Mutations in a minibinder against Down syndrome cell adhesion molecule-like

The target is Down syndrome cell adhesion molecule-like from Araneoidea, possibly a single domain of it: MASKGLRVYAVPIFAFWIFSGVMSFSEHRAPTFTIEPPNKVMFLNSSGESVHCAALGNPRPSISWVLADGTAVQDLPGLRLALANGTLLFLPFMAESYRQDIHASTYRCIASNLVGKISSRDIRIRAGMSYI

The starting minibinder has 68 residues: MDIDLQKYVAGFLDYNPKDDPDVEELLRLNFKKILKAHGVTDPDEVERVFQEAYEIYKRERERRRRQQ

Predicted complex (target, then binder):
């Protein structure tokens, strides 16, 4: 009598916990790019440039930027910003502020959520100089 | 809209410490680009925000000059 009742209650409770955990993950989705930057972006120091990156997923993915070696892109106000909306913004700059490690480097966009993490293609950035 | 003007002006001055008209015009171009990237393109709002950034720029430039 006692072993029959204990088996019934134990089995449903155990199965519920396992099933609930599996159902929770089934509603989430790994990131997929909706806007992936091109392999090469060229711009002039007089204009700057916006490089857009966007992804869908559940939960909504966060966007970050890295250099080709995996180094995180930090904000450099006045030169380069990694905006929360997924834009890598190269600001207009004077020729003496040219930095090869910023303006002639390879970048990648990273989209991440709790389910997964994806990387864009390599994006070669090349800034040119304008005397206007 | 959460644009940290103090942060952007301070960083701009790190790369552009000279006090001349070319640097001031570059500040305007920088903020026009920053504002556009945040979806702000109305010319009157752009000018209003830039004037606020310009006052911060003048104040911070003077503060740094005093510390030299």
């Amino acid at each position: 009598m006692a072993s029959k009742g204990l088996r019934v209650y134990a089995v449903p409770i155990f199965a519920f916990w396992i099933f609930s955990g599996v159902m929770s993950f089934s509603e989430h989705r790994a990131p997929t790019f909706t806007i992936e930057p091109p392999n090469k972006v060229m711009f002039l120091n007089s204009s700057g440039e916006s490089v857009h990156c966007a992804a869908l997923g559940n939960p909504r993915p966060s966007i970050s930027w890295v250099l080709a070696d995996g180094t995180a892109v930090q904000d450099l106000p006045g030169l380069r910003l990694a905006l929360a909306n997924g834009t890598l913004l190269f600001l207009p700059f004077m020729a003496e502020s040219y930095r090869q490690d910023i303006h002639a480097s390879t970048y990648r966009c990273i989209a991440s959520n709790l389910v997964g993490k994806i990387s864009s293609r390599d994006i070669r950035i090349r800034a040119g100089m304008s005397y206007i | 809209m959460d644009i940290d003007l103090q942060k952007y002006v301070a960083g701009f001055l790190d790369y552009n410490p000279k006090d001349d008209p070319d640097v001031e015009e570059l500040l305007r171009l920088n903020f026009k680009k920053i504002l556009k990237a945040h979806g702000v393109t109305d010319p009157d709002e752009v000018e209003r925000v830039f004037q606020e950034a310009y006052e911060i720029y003048k104040r911070e430039r003077e503060r740094r000059r005093r510390q030299q």

All structures and effects on binding described here are computational predictions, not measurements.

The first candidate is Lys7Arg/Lys33Ala. Binder Lys7 forms a salt bridge with target Asp75 and rests on Pro77, while binder Lys33 hydrogen-bonds to the target's Ser47 backbone and lies across Leu89, Leu91 and Pro92. This variant is predicted to be a stronger binder than the start and becomes the incumbent. Arg7 keeps the same partners and Ala33 gives up most of its own, so the contacts do not explain the gain.

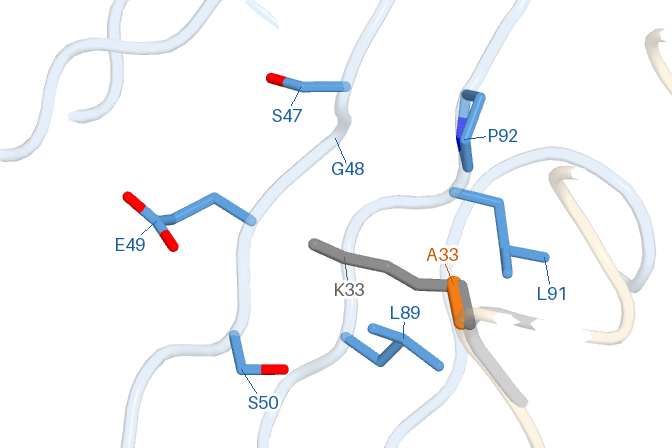
Lys33Ala beside target Ser47, Leu89, Leu91 and Pro92, with the old side chain gray, the new one orange and target residues blue. Here and below, any dashes link polar atoms that lie close in one sampled model; the text counts only contacts that most of the models share.

Asn16Tyr changes a binder loop residue that grazes target Met94 and Ser97. The modelled complex appears far less stable than the incumbent. The binder docks differently, with Tyr16 against target Tyr98 and Met129 and hydrogen-bonded to the Ala127 backbone. Perhaps the ring cannot be accommodated in the original arrangement.

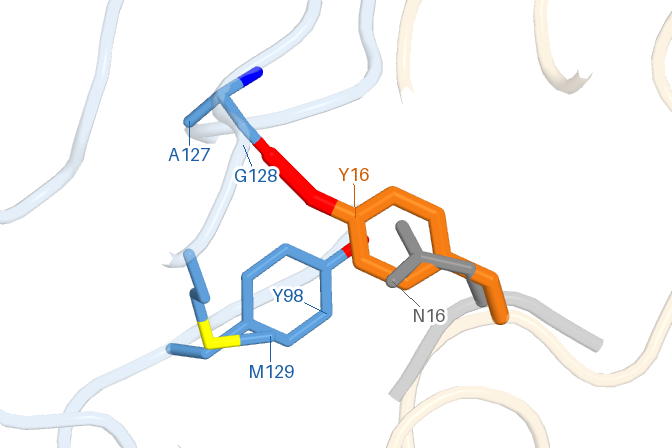
Asn16Tyr near target Tyr98, Ala127 and Met129, with the old binder superposed on the new pose.

Phe12Leu alters a residue in the binder's first helix that only brushes target Pro77 and Gly78. With it, the binder is expected to underperform the incumbent badly. Leu12 settles against Pro77, but binder Arg7 loses both that proline and its salt bridge, and binder Tyr15 leaves Gly78. The phenylalanine may help position the helix.

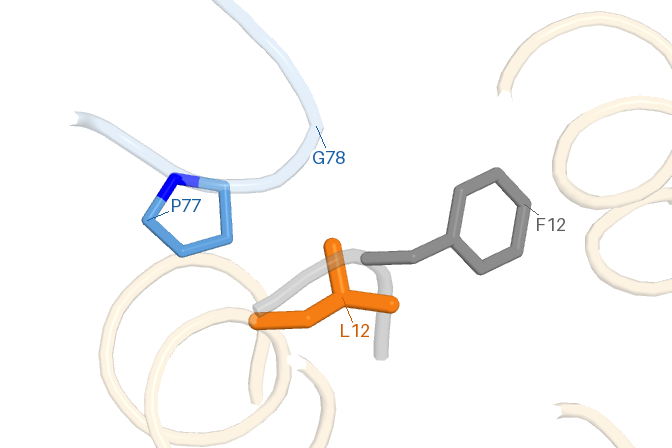
Phe12Leu beside target Pro77 and Gly78.

Tyr8Met/Ile34Met mutates the binder's first and second helices, where Tyr8 contacts target Pro77 and Leu81, and Ile34 contacts target Leu81 and Leu91. The pair is computed to be strongly affinity-reducing. No reliable docking emerges. Flexible methionines may define this hydrophobic surface poorly, though their effects cannot be separated.

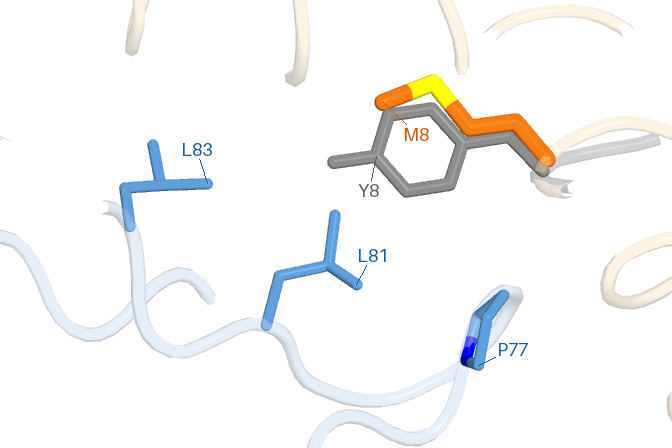
Tyr8Met superposed on the earlier pose, near target Pro77, Leu81 and Leu83.

Tyr8Leu/Phe12Ala removes two binder rings, the first lying on target Pro77 and Leu81, the second skimming Pro77 and Gly78. By prediction, this mutant should bind less avidly than the incumbent. The binder shifts, leaving Leu8 without a steady partner and Ala12 against target Tyr131. One or both rings probably help set its orientation.

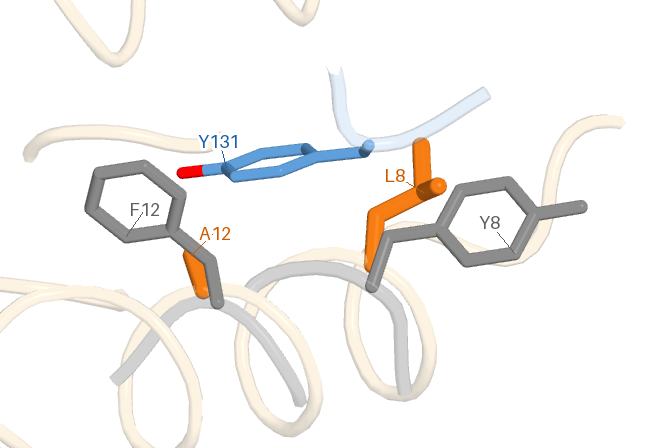
Tyr8Leu/Phe12Ala with target Tyr131, the old binder superposed on the new pose.

Gly11Val adds a side chain where the binder's first helix passes lightly over target Pro77 and Gly78. This binder is predicted to engage the target far less tightly than the incumbent does. Its placement becomes uncertain, plausibly because a branched side chain prevents the close approach that glycine allows.

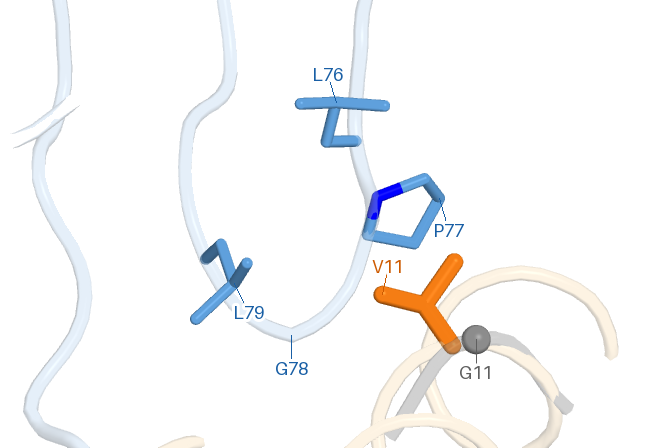
Gly11Val superposed on the earlier pose, beside target Leu76 through Leu79.

In Arg7Lys/Asn30Phe, the outgoing arginine contacts target Asp75 and Pro77, while the asparagine, on the second helix, touches target Leu91 and hydrogen-bonds to the Pro92 backbone. The variant is a stronger predicted binder and replaces the incumbent. Phe30 covers target Gly78 and Leu91, Lys7 retains only Pro77, and binder Asn16 gains hydrogen bonds to target Ser97 and the Met94 backbone. Burying a ring may outweigh the lost polar contacts, although neither mutation is tested alone.

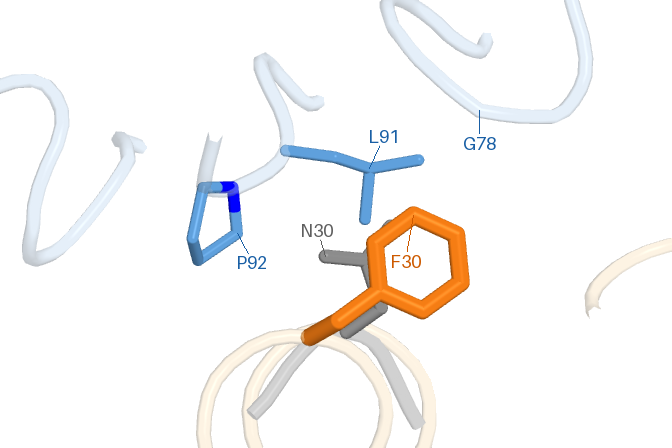
Asn30Phe beside target Gly78, Leu91 and Pro92.

Phe12Gln puts an amide in place of the binder ring at the edge of target Pro77 and Gly78. The computed complex appears much less stable than the incumbent. It has no well-defined geometry. Since leucine also fares poorly here, the ring's shape seems to matter beyond its hydrophobicity.

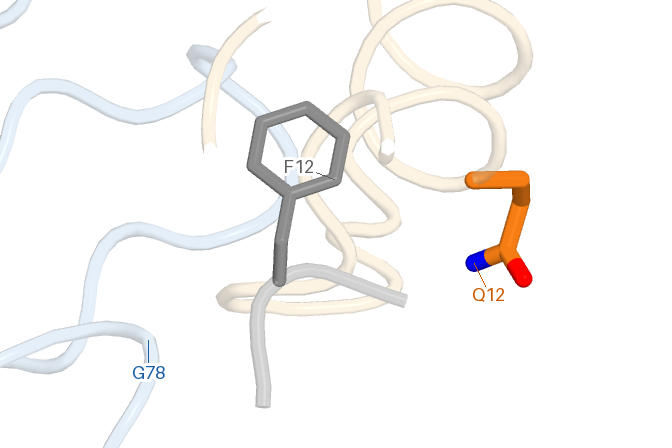
Phe12Gln superposed on the earlier pose, near target Gly78.

Ala33Phe enlarges a binder side chain that sits on target Pro92. With this mutation, the binder is expected to fall far short of the incumbent. Phe33 adds target Gly48, Glu49 and Leu89 to its partners, but binder Tyr15, Asn16 and Asp20 lose contacts with target Pro77, Ser97 and Met94, respectively. The added bulk may lever the rest of the interface out of place.

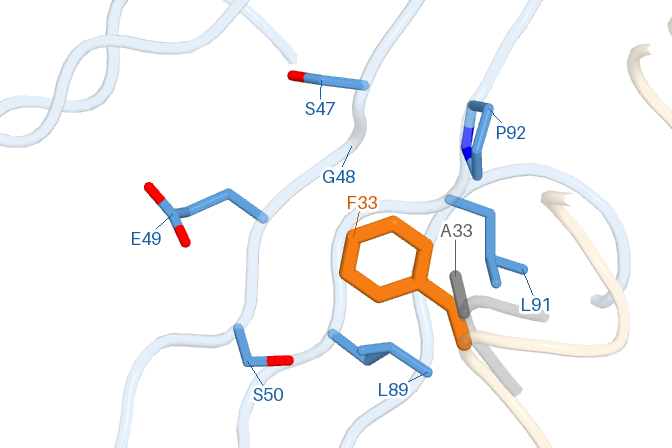
Ala33Phe among target Gly48, Glu49, Leu89 and Pro92.

Next comes Tyr15Lys/Ala37Trp. Binder Tyr15 lies along target Pro77, Gly78 and Leu79, and the backbones of Tyr15 and Ala37 hydrogen-bond to target Ser97 and Asn85, respectively. The prediction is a large loss of affinity relative to the incumbent. The binder finds no convincing position, which could reflect the lost tyrosine packing, the bulky tryptophan or both.

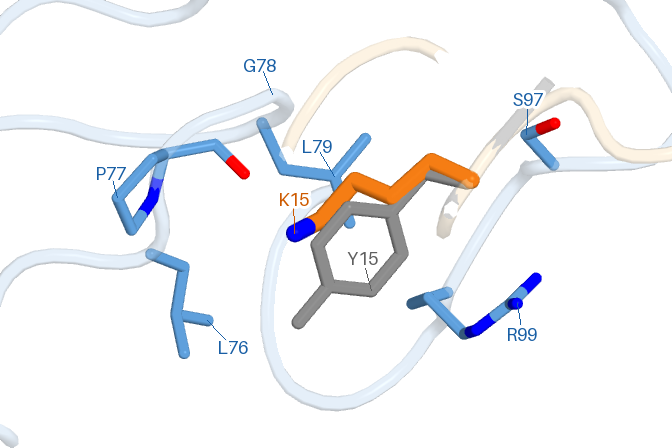
Tyr15Lys superposed on the earlier pose, near target Pro77, Gly78, Leu79 and Ser97.

Ala37Phe changes only the binder alanine whose backbone bonds to target Asn85. The mutant is predicted to bind far less avidly than the incumbent. Docking is again unresolved. A backbone hydrogen bond gains nothing from a larger side chain, and there is probably no room for a ring.

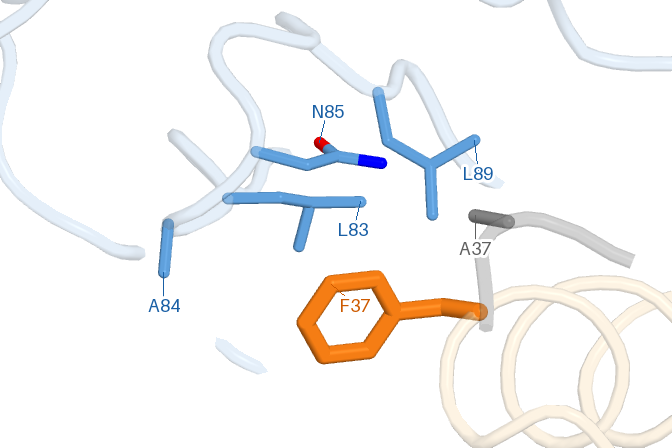
Ala37Phe near target Leu83, Ala84, Asn85 and Leu89.

Asp22Ser removes a charge from the binder's second helix, in glancing contact with target Met94 and Tyr131. As modelled, this binder engages the target more tightly and becomes the incumbent. Ser22 only skims target Met94 and Ile132. Elsewhere, binder Ala37 gains target Leu89, while binder Tyr15 and Asp20 lose target Pro77 and Met94. These exchanges offer no clear explanation.

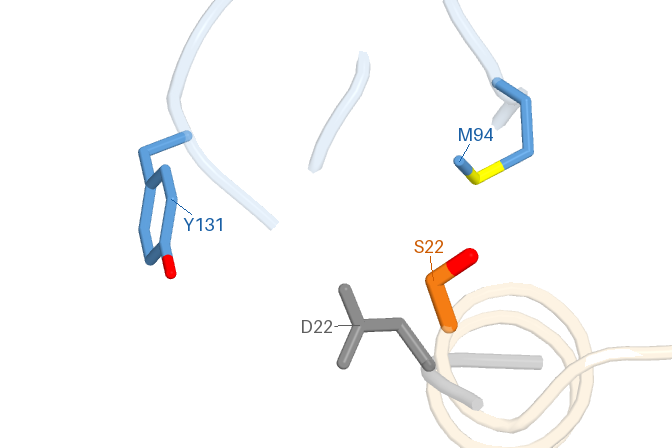
Asp22Ser beside target Met94 and Tyr131.

Asn16Thr/Phe30Ser replaces the binder asparagine bonded to the target's Met94 backbone and the ring covering target Gly78 and Leu91. The variant is a weaker predicted binder than the incumbent. Thr16 hardly reaches Met94, and Ser30 makes only faint contact with target Leu91 and Pro92. Losing either the hydrogen bond or the hydrophobic cover could be responsible.

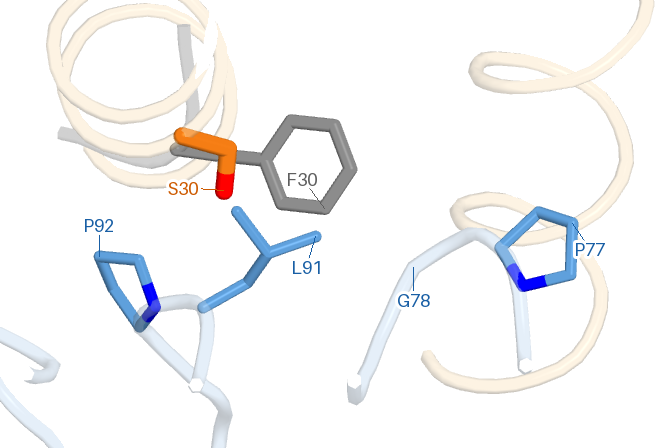
Phe30Ser near target Pro77, Gly78, Leu91 and Pro92.

Asn16Asp swaps the binder amide bonded to target Met94 for a carboxylate of similar size. The modelled complex appears less stable than the incumbent. Asp16 has no lasting target contact, and binder Tyr15 loses its backbone bond to target Ser97. This suggests a role for asparagine's hydrogen-bond donor, which aspartate lacks.

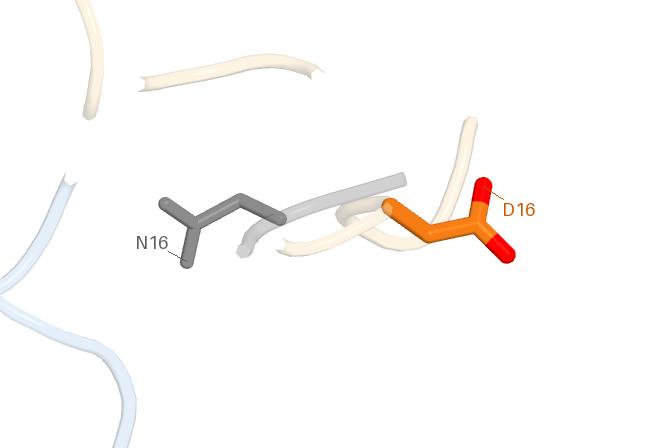
Asn16Asp with the old binder superposed on the new pose and no target residue near enough to draw.

Ile34Val trims a carbon from a binder side chain resting on target Leu91. With it, the binder is expected to outbind the incumbent, and the mutation is kept. Val34 just grazes target Leu89 and Leu91, while binder Tyr8 now reaches Leu91. The shorter side chain may let the tyrosine settle in.

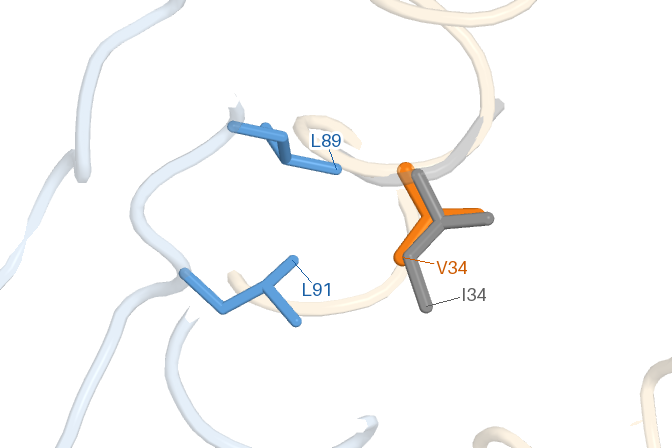
Ile34Val beside target Leu89 and Leu91.

Phe30Trp/Ala33Gly enlarges the binder ring on target Gly78 and Leu91 and removes the methyl on target Pro92. The pair is computed to reduce affinity sharply against the incumbent. No dependable bound structure results. The indole may be too large, or glycine may loosen the helix.

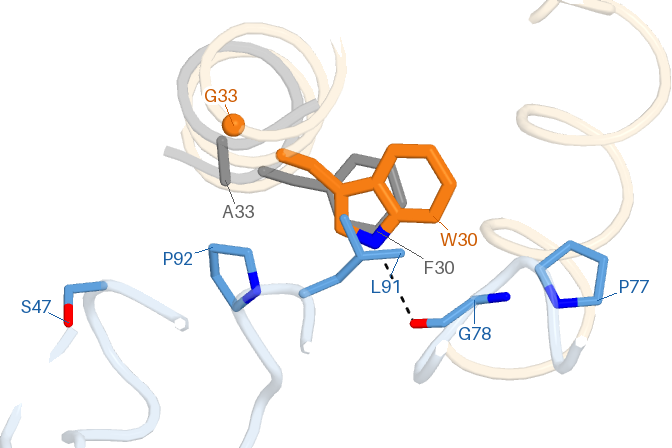
Phe30Trp/Ala33Gly near target Ser47, Gly78, Leu91 and Pro92.

Lys7Arg/Phe30Trp changes the binder lysine on target Pro77 along with the same ring over Gly78 and Leu91. This mutant is predicted to bind much less avidly than the incumbent. Arg7 forms a salt bridge with target Asp75, and Trp30 contacts target Gly78, Leu91 and Pro92, hydrogen-bonding to the Gly78 backbone, yet binder Tyr8 loses Leu91. Because an earlier incumbent carries Arg7, crowding by tryptophan is the likelier cause, though it is not isolated.

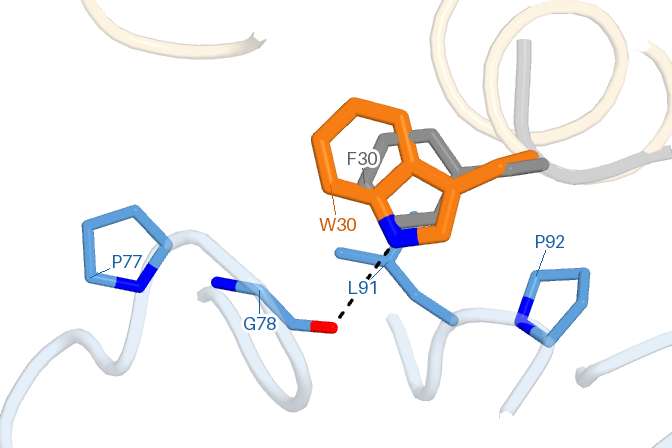
Phe30Trp among target Pro77, Gly78, Leu91 and Pro92.

Tyr8Arg replaces the binder ring lying on target Leu81 and Leu91. In the prediction, this binder engages the target far less tightly than the incumbent does. It cannot be placed with confidence, presumably because a flexible, charged side chain is a poor substitute for a ring against leucines.

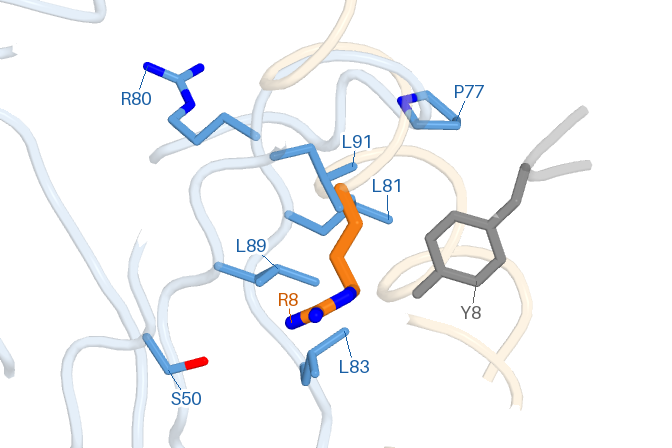
Tyr8Arg superposed on the earlier pose, near target Leu81, Leu83, Leu89 and Leu91.

The best design overall is Asp22Ser/Asn30Phe/Lys33Ala/Ile34Val, with position 7 back at lysine. Its interface is confidently modelled, and it is predicted to bind far better than the start.

Its sequence is: MDIDLQKYVAGFLDYNPKDDPSVEELLRLFFKAVLKAHGVTDPDEVERVFQEAYEIYKRERERRRRQQ

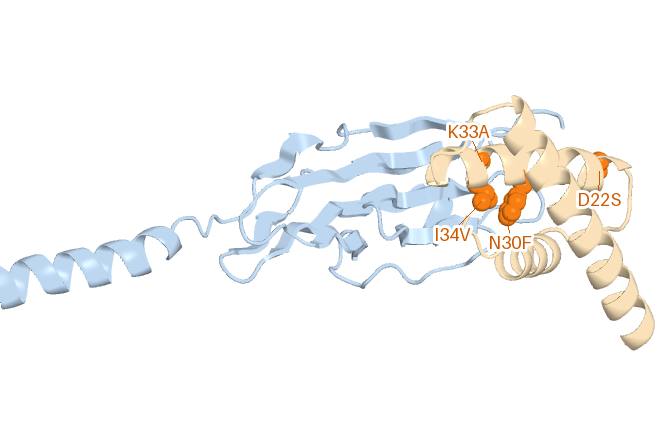
The final complex, with the target pale blue, the binder pale orange and side chains that differ from the start as orange spheres.

The predictions favor a binder that lays aromatic rings over the target's strand leucines and neighboring loop: Tyr8 on Leu81 and Leu91, Tyr15 on Gly78 and Leu79, and Phe30 on Gly78 and Leu91. Asparagine is preferred at binder position 16, where it can hydrogen-bond to the target backbone, and phenylalanine at 12 despite its scant contact. Several binder residues never varied here complete the interface. Leu26 covers target Pro92 through Met94 and Ile132, Leu29 meets target Ser46 and Pro92, His38 rests on target Leu83, and Lys18 forms a salt bridge with target Glu96.

Around the rings, the predictions favor compact binder residues: Gly11, Ser22, Ala33, Val34 and Ala37. They disfavor added bulk at 11, 33 and 37, the loss of the rings at 8 and 12, aspartate or tyrosine at 16, and probably tryptophan at 30. The salt bridge to target Asp75 appears dispensable, and extra contacts at one position can accompany weaker predicted binding when others are displaced.